# Designing a minibinder against a DUF4145 domain

The target was a bacterial protein containing DUF4145, a domain of unknown function. The sequence used may represent just one domain of that protein. Its binding site comprised a short strand, neighbouring loops, parts of several helices and the C-terminal tail.

Target sequence: MTLKCNLEYLIQLDEQHLHGGVILSEWTASIVRDADTAFCSGAYLSAILSAQAAMECHLRYEYGDNGNQKSTGFYELIEQSPLQPKLRKQLHEVRRFRNRWVHVKEPQQDESLLARPEYHEKQLEEFAKFTMIQLRKIIYLEQCI

Starting minibinder, 94 residues: MVIMDIDKFLKKIEIYQSKRKEEGESGLVVLISSLEALEKLLEIAKENVEKYPFLKPFIPILEKVIEEMKEGPSEYYEKEYEKDGLKIVVYNKL

The two are predicted to dock like this:
């Protein structure tokens, strides 16, 4: 059930956002495929992390500063890319969410994420859906045809 | 969403293809929303091949992909074609 419903959700996103044609690096396209696979399988944290990596990869390839030689992080890529204010805010929400899950506090000091597993899984599912929307907006930002 | 100029789009493909050949970087992927959009891409390629000679070997590839898609199953989520570092993915509307 989850696989079919989640695949239909992604198909609807593609139909809603891709109207002509776009170009992706093969690296970006590969990461997008991994994110979609994780999402369809119900592995929502993995989907969020992979989708953010794909967005970062795409923004770096399209709008990264090749002449500056310093490494840019996702925050800087969001800020320097030609994004509408609402989309920029939404990408920062994705960035902040990922940071919370990557930098978990010491186990003995954290409130247990496992104390309410059903609640946290539902939150991850909803945020994964949000993240997959932003991914489509980013990779389909500039279209032709 | 931003509509990219055709000349800019073709130049971007040319740059990506050139990097692929010179530096061994990964290929590129063109995502196309429909068979109709793919047919338009072929028309654009034919109209611009003199200005962008790199398009010449891709024209018969595009023609073959379009023919195969017209002969293939009528329903699919996506259909993929790959040759020489270029991948074309065409989405089907369900």
């Amino acid at each position: 059930m989850t696989l079919k419903c989640n695949l239909e959700y992604l198909i609807q996103l593609d139909e809603q956002h891709l109207h002509g044609g776009v170009i992706l690096s093969e690296w970006t396209a590969s990461i997008v495929r991994d994110a979609d696979t994780a999402f369809c399988s119900g592995a929502y944290l993995s989907a969020i992390l992979s989708a953010q990596a794909a967005m970062e990869c795409h923004l770096r390839y399209e709008y990264g500063d090749n002449g500056n030689q310093k490494s840019t992080g996702f925050y800087e890529l969001i800020e320097q890319s030609p994004l509408q204010p609402k989309l920029r805010k939404q990408l920062h929400e994705v960035r902040r969410f990922r940071n919370r899950w990557v930098h978990v506090k010491e186990p003995q000091q954290d409130e247990s994420l496992l104390a309410r597993p059903e609640y946290h899984e539902k939150q991850l599912e909803e945020f994964a859906k949000f993240t997959m929307i932003q991914l489509r907006k980013i990779i389909y930002l500039e279209q032709c045809i | 969403m931003v509509i990219m100029d055709i000349d800019k789009f073709l130049k971007k493909i040319e740059i990506y293809q050139s990097k692929r050949k010179e530096e061994g970087e990964s290929g590129l992927v063109v995502l196309i929303s429909s068979l109709e959009a793919l047919e338009k891409l072929l028309e654009i390629a034919k109209e611009n091949v003199e200005k962008y000679p790199f398009l010449k070997p891709f024209i018969p590839i595009l023609e073959k992909v379009i023919e195969e898609m017209k002969e293939g199953p009528s329903e699919y989520y996506e259909k993929e074609y790959e040759k020489d570092g270029l991948k074309i993915v065409v989405y089907n509307k369900l």

Nothing here was measured in a laboratory: every structure and every effect on binding came from a predictive model.

In the starting complex, the binder's first strand paired with the target strand running from Gly21 to Ser25. Its first helix lay over target Ile23, and its N-terminus ran alongside the target's tail, Leu141 to Ile145. Each round made one or more replacements in the best design so far, and these were carried forward only if the prediction improved. All replacements were in the binder.

## Round 1: glycine 27 to glutamate, leucine 28 to phenylalanine, leucine 41 to arginine

These replacements were expected to hurt badly and were discarded. The variant had no reliable binding arrangement. Previously, Gly27 had hydrogen-bonded through its backbone to target Glu26, Leu28 had rested on target Ile23, and Leu41 on target Ile145. An acid beside an acid, a bulkier ring and a charge at a hydrophobic contact were all plausible causes, but none was tested alone.

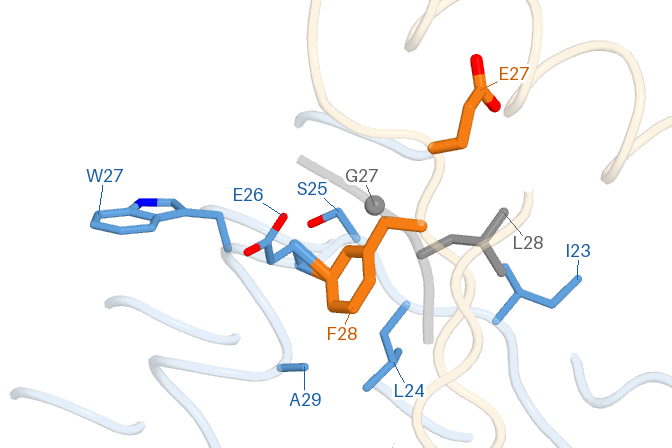
Leucine 28 to phenylalanine and glycine 27 to glutamate near target Ile23 and Glu26, with old side chains gray, new ones orange and target residues blue. In every panel, a dashed line is a polar contact in that particular model; the text counts only contacts that most of the models share.

## Round 2: tyrosine 16 to methionine

The predicted effect was about neutral, so tyrosine stayed. From the first helix, Tyr16 had touched target Ile23 and Tyr61, whereas methionine reached only Tyr61. A flexible hydrophobic chain apparently served about as well as the ring.

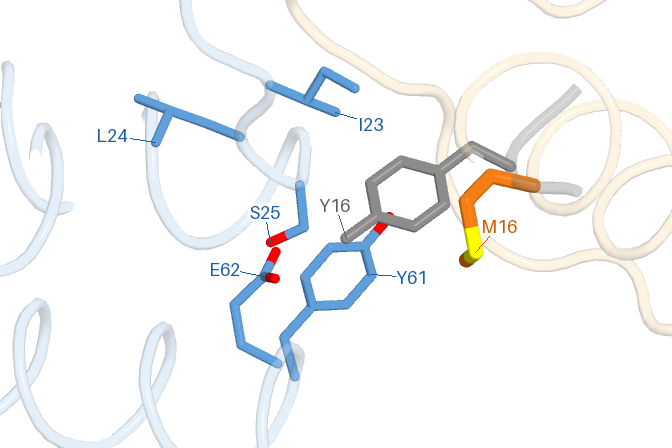
Tyrosine 16 to methionine near target Ile23, Tyr61 and Glu62.

## Round 3: aspartate 5 to histidine, lysine 12 to leucine

This variant was predicted to bind more weakly and was dropped. Lys12, in the first helix, had both leaned on target Ile23 and formed a salt bridge with target Glu62. Leucine kept only the hydrophobic contact. Loop residue Asp5 had grazed target Cys144, while histidine found no stable partner. The lost salt bridge was a plausible cause, although N-terminal contacts also disappeared.

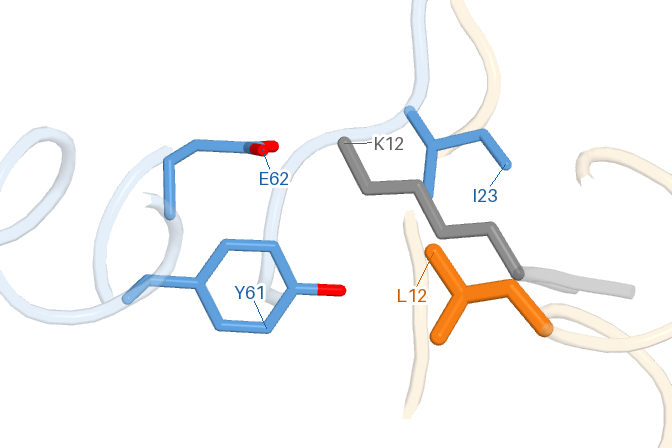
Lysine 12 to leucine near target Ile23, Tyr61 and Glu62.

## Round 4: serine 33 to phenylalanine

The predicted effect was negative, and serine was retained. Just past the first strand, Ser33 had nestled against target Leu18, His19 and Gly20, hydrogen-bonding to the backbone of the last two. Phenylalanine touched only target Gly21, and the binder shifted, losing the bonds between its Gly27 and target Glu26. A large ring with no hydroxyl seemed a poor fit for this loop.

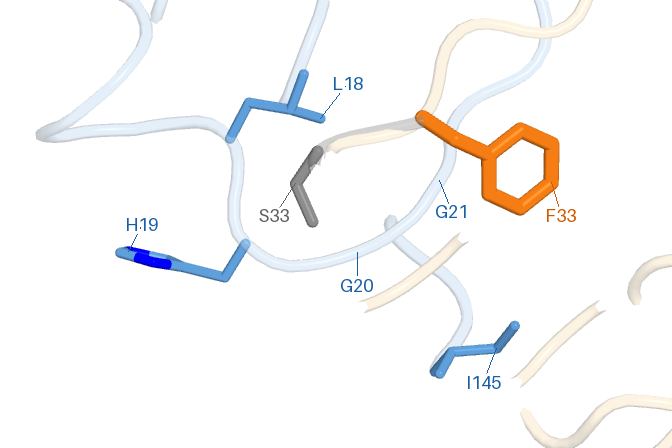
Serine 33 to phenylalanine near target Leu18, His19, Gly20 and Gly21.

## Round 5: methionine 4 to tyrosine, serine 33 to glutamine

The pair was expected to hurt and was not kept. Glutamine preserved the Leu18 contact and the main-chain bond to target Gly20, but not serine's other hydrogen bonds, perhaps because it was too long. Near the N-terminus, Met4 had touched target Glu142 and bonded to the backbone of Gln143; tyrosine lay on target Ile145 instead. Either change could have been responsible.

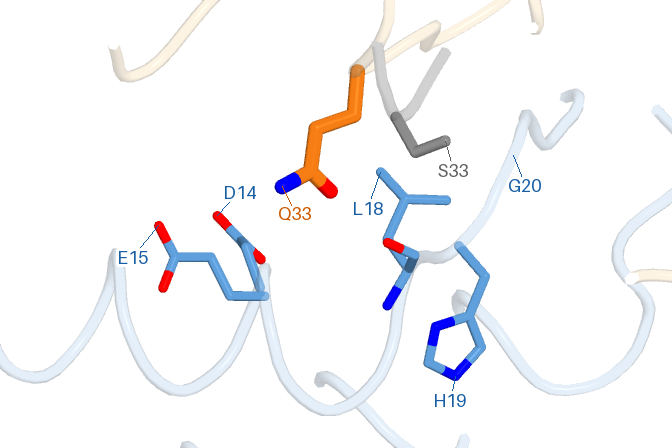
Serine 33 to glutamine near target Leu18, His19 and Gly20.

## Round 6: isoleucine 32 to phenylalanine

Weaker binding was predicted, so isoleucine remained. This strand residue had only brushed target Leu18, Gly20, Gly21 and Ile145. Phenylalanine settled against Gly21, but the neighbouring binder Ser33 lost its hold on target Gly20. The added bulk probably gained one contact at the expense of better ones next door.

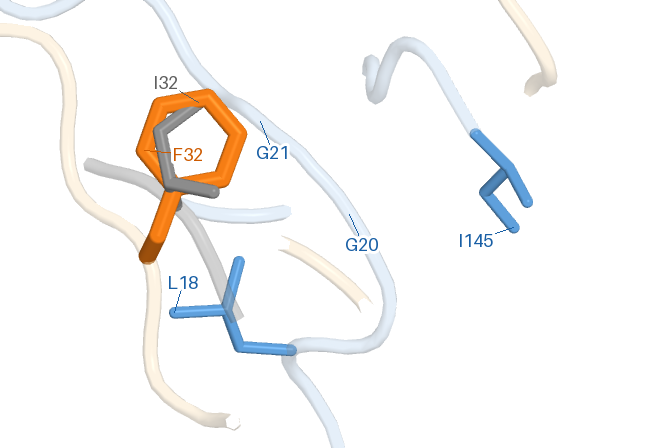
Isoleucine 32 to phenylalanine near target Leu18, Gly20, Gly21 and Ile145.

## Round 7: serine 26 to threonine, glutamate 80 to arginine

Predicted binding was essentially unchanged, and neither replacement was adopted. Loop residue Ser26 had rested against target Glu26, while threonine only skimmed Glu26 and Trp27. On the second strand, position 80 hardly reached target Arg33 with either side chain, which may explain why reversing its charge did so little.

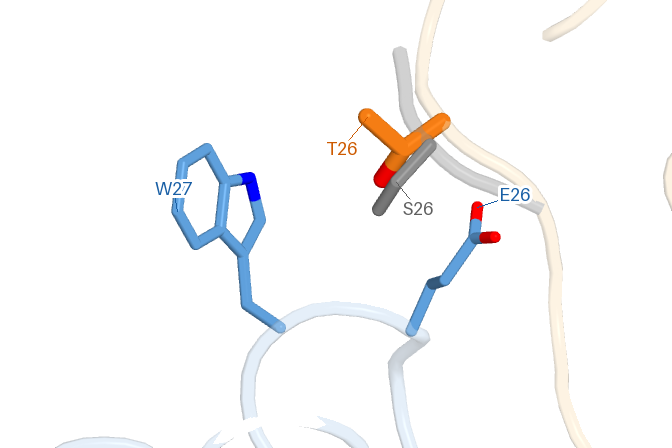
Serine 26 to threonine near target Glu26 and Trp27.

## Round 8: leucine 94 to valine

This replacement was expected neither to help nor to hurt, and leucine stayed. The binder's last residue had made glancing contact with target Ile11 and Glu15, and the shorter valine grazed only Glu15. There was apparently little to lose.

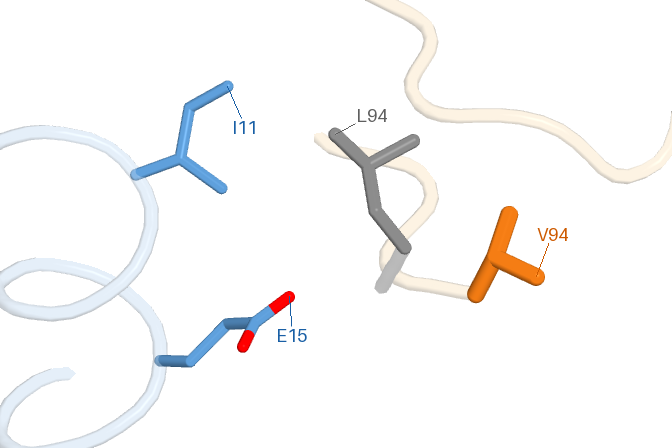
Leucine 94 to valine near target Ile11 and Glu15.

## Round 9: methionine 4 to histidine, tyrosine 16 to aspartate, leucine 31 to tyrosine

Together these had a negative predicted effect and were set aside. His4 touched target Glu142 to Cys144, but binder Val2 lost its backbone bond to target Leu141. Asp16 exchanged hydrophobic packing for a hydrogen bond to target Tyr61. On the first strand, Tyr31 kept leucine's contacts with target Val22 and Leu24 and added Tyr140. The new contacts seemingly did not repay the losses, though no single replacement could be blamed.

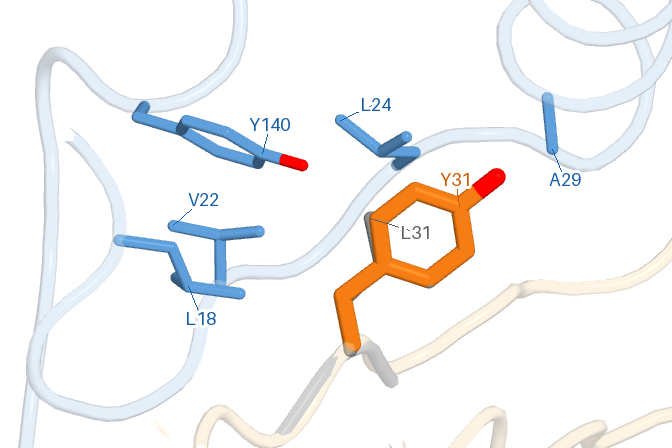
Leucine 31 to tyrosine near target Val22, Leu24 and Tyr140.

## Round 10: phenylalanine 9 to leucine

The variant was predicted to bind more weakly, so phenylalanine was kept. Projecting from the first helix, Phe9 had spanned the target's strand and tail, touching Val22, Ile23, Cys144 and Ile145. Leucine reached only Ile23 and Cys144, and binder Ile6 and Lys12 lost packing too. Hydrophobicity alone did not appear sufficient; the ring's size and shape probably mattered.

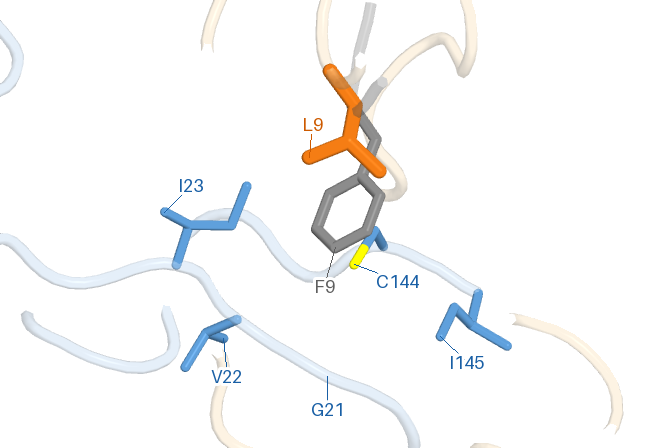
Phenylalanine 9 to leucine near target Val22, Ile23, Cys144 and Ile145.

## Round 11: tyrosine 91 to proline

Proline was expected to help, and this variant became the best design so far. In the C-terminal loop, both side chains lay against target Leu18. The differences appeared elsewhere: binder Leu31 traded target Leu24 for Leu18, Leu94 met target Glu8 and Gln12, and binder Glu82 no longer sat close to the like-charged target Glu26. Proline restricts the backbone and may have positioned the binder's end more favorably.

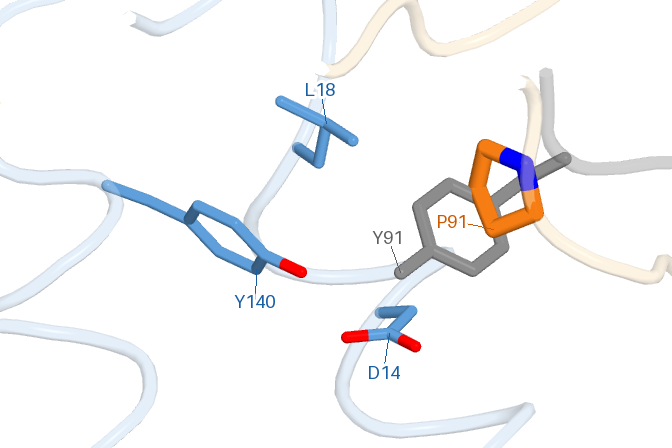
Tyrosine 91 to proline near target Asp14, Leu18 and Tyr140.

## Round 12: aspartate 5 to tyrosine, isoleucine 13 to valine

The predicted effect was strongly negative, and both were rejected. The binder adopted a different orientation. Ile13, in the first helix, had covered target Ile23, and Asp5 had grazed target Cys144; neither new residue held a lasting contact. Shortening position 13 may have loosened the cluster around Ile23, but Tyr5 could also have been the cause.

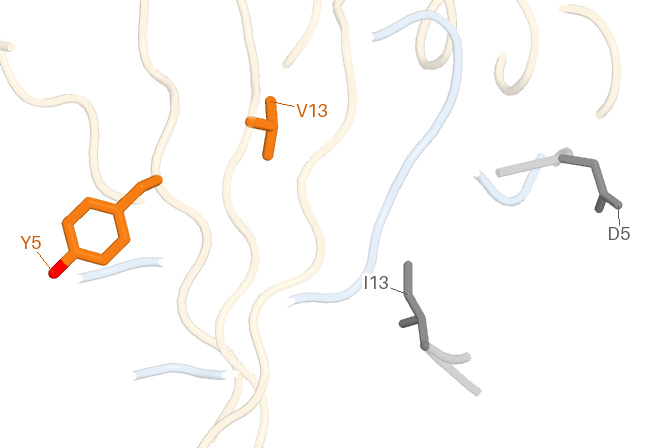
Isoleucine 13 to valine and aspartate 5 to tyrosine, with the earlier binder superimposed on the variant and no target residue near enough to draw.

## Round 13: phenylalanine 9 to tyrosine, tyrosine 16 to methionine

This combination was expected to hurt and went no further. Tyr9 retained target Ile23 and Cys144 but lost Val22, while position 16 touched target Tyr61 before and after. Since methionine had been neutral in round 2, suspicion fell on placing tyrosine's polar hydroxyl in a hydrophobic patch, though that replacement was not tested alone.

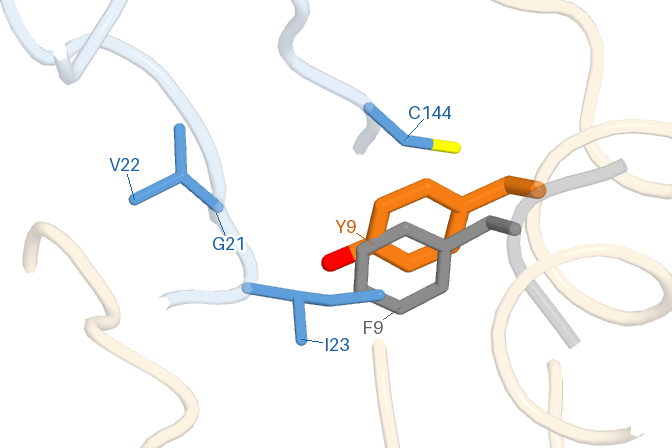
Phenylalanine 9 to tyrosine near target Val22, Ile23 and Cys144.

## Round 14: leucine 28 to proline, glutamate 75 to aspartate, lysine 93 to glutamine

Tighter binding was predicted, and all three entered the best design so far. Their own contacts did not explain why. Strand residue Leu28 had touched target Ile23 and Tyr61, whereas proline merely brushed Ile23 and Leu24. In the loops, position 75 had no consistent partner either way, and position 93 stayed marginal, near target Ile11.

Elsewhere, binder Phe9 reached target Gly21, Tyr16 hydrogen-bonded to target Glu62, and Ser26 bonded to the backbone of target Trp27. The benefit may have come from a subtle reseating of the binder.

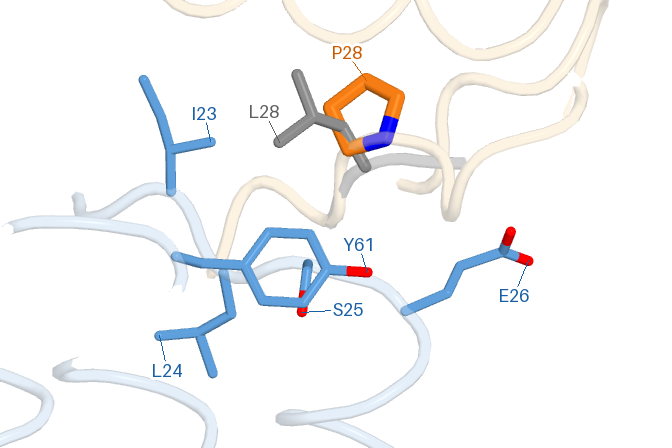
Leucine 28 to proline near target Ile23, Leu24 and Tyr61.

## Round 15: glycine 27 to alanine, alanine 37 to isoleucine

The predicted effect was negative, so both were left behind. Ala27 kept the main-chain pairing with target Glu26 and packed against it, but lost glycine's additional hydrogen bond. In the second helix, position 37 touched target Gly20 with either side chain. Binder Phe9, Lys40 and Leu41 all lost target Ile145. The loop may have needed glycine's flexibility, although the two effects were not separated.

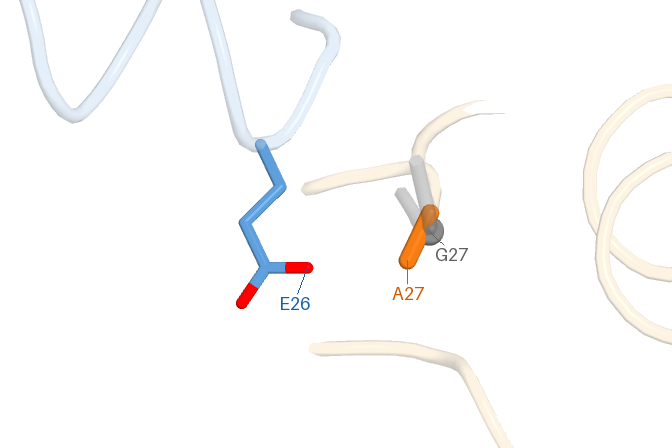
Glycine 27 to alanine beside target Glu26.

## Round 16: tyrosine 16 to lysine, serine 33 to alanine, lysine 87 to arginine

This variant was predicted to bind more weakly and was abandoned. Lys16 kept target Ile23 and Tyr61, lost Ser25, and turned the hydrogen bond with Glu62 into a salt bridge. On the third strand, Arg87 preserved lysine's salt bridge to target Glu26. Ala33, however, lost all of serine's hydrogen bonds, and the binder shifted and gave up N-terminal contacts. Given rounds 4 and 5, the missing hydroxyl was the likeliest cause.

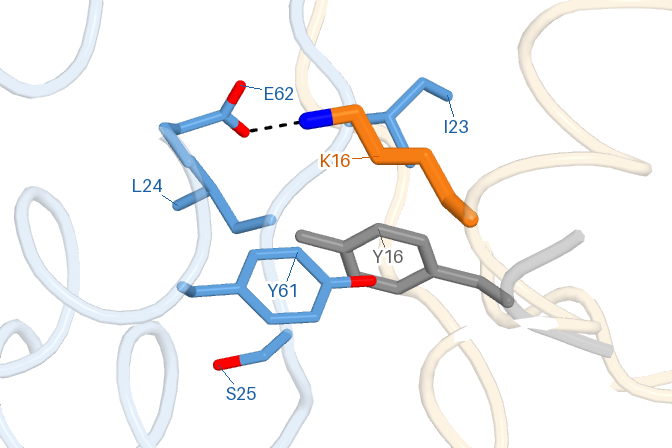
Tyrosine 16 to lysine near target Ile23, Tyr61 and Glu62.

## Round 17: tyrosine 16 to methionine, alanine 37 to isoleucine

The pair was expected to help and was carried forward. Met16 kept tyrosine's packing on target Ile23, Ser25 and Tyr61 without the hydrogen bond to Glu62, and Ile37 stayed against target Gly20. Binder Ile3 gained target Ile145, and binder Arg20 formed a salt bridge with target Glu26. Each replacement had appeared earlier without a predicted gain, so neither earned sole credit; their value probably depended on the surrounding sequence.

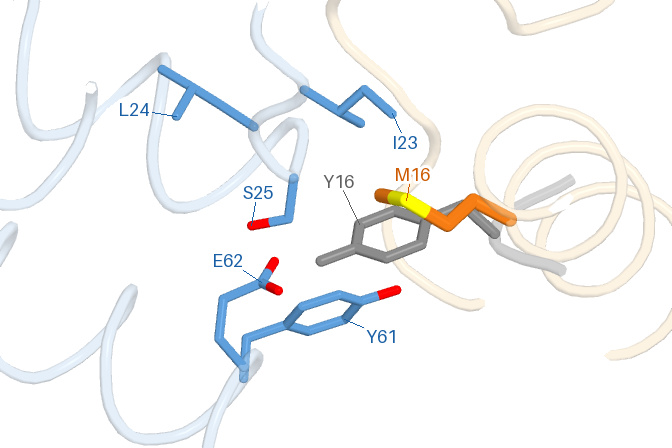
Tyrosine 16 to methionine near target Ile23, Ser25 and Tyr61.

## The final design

Round 17 gave the best design overall, predicted with a confident interface to bind far more tightly than the start. It carried Met16, Pro28, Ile37, Asp75, Pro91 and Gln93.

Final sequence: MVIMDIDKFLKKIEIMQSKRKEEGESGPVVLISSLEILEKLLEIAKENVEKYPFLKPFIPILEKVIEEMKEGPSDYYEKEYEKDGLKIVVPNQL

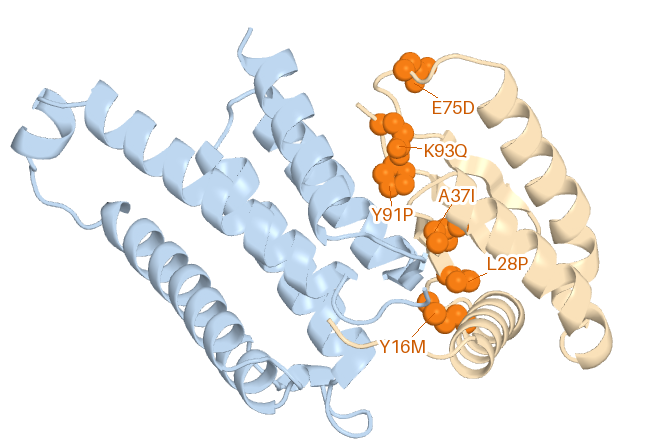
The whole final complex, with the target pale blue, the binder pale orange and side chains that differ from the start as orange spheres.

## What this target wants from a binder

The predictions favored backbone pairing with the target's strand: binder Leu31, Val29 and Gly27 with target Val22, Leu24 and Glu26, respectively. Binder Val2 and Met4 paired similarly with the target's tail. Between these regions, the preferred designs covered target Ile23 with phenylalanine at position 9, isoleucine at 13 and a hydrophobic residue at 16, where methionine or tyrosine served. Lys12 added both packing and a salt bridge to target Glu62.

At position 33, serine was favored, apparently because its small hydroxyl-bearing side chain could bond to the backbone of target His19 and Gly20. Around the rim, binder Arg20 and Lys87 complemented target Glu26, while binder Glu78 and Glu80 met target Arg33. Proline at 91 was the only replacement predicted to help on its own.

The predictions argued against bulky rings at 32 or 33 and against shrinking Phe9. Less certainly, because other replacements came with them, they discouraged a hydroxyl at 9, a shorter residue at 13, charged residues at 16, any side chain at 27, and changes to Met4, Asp5 or Lys12.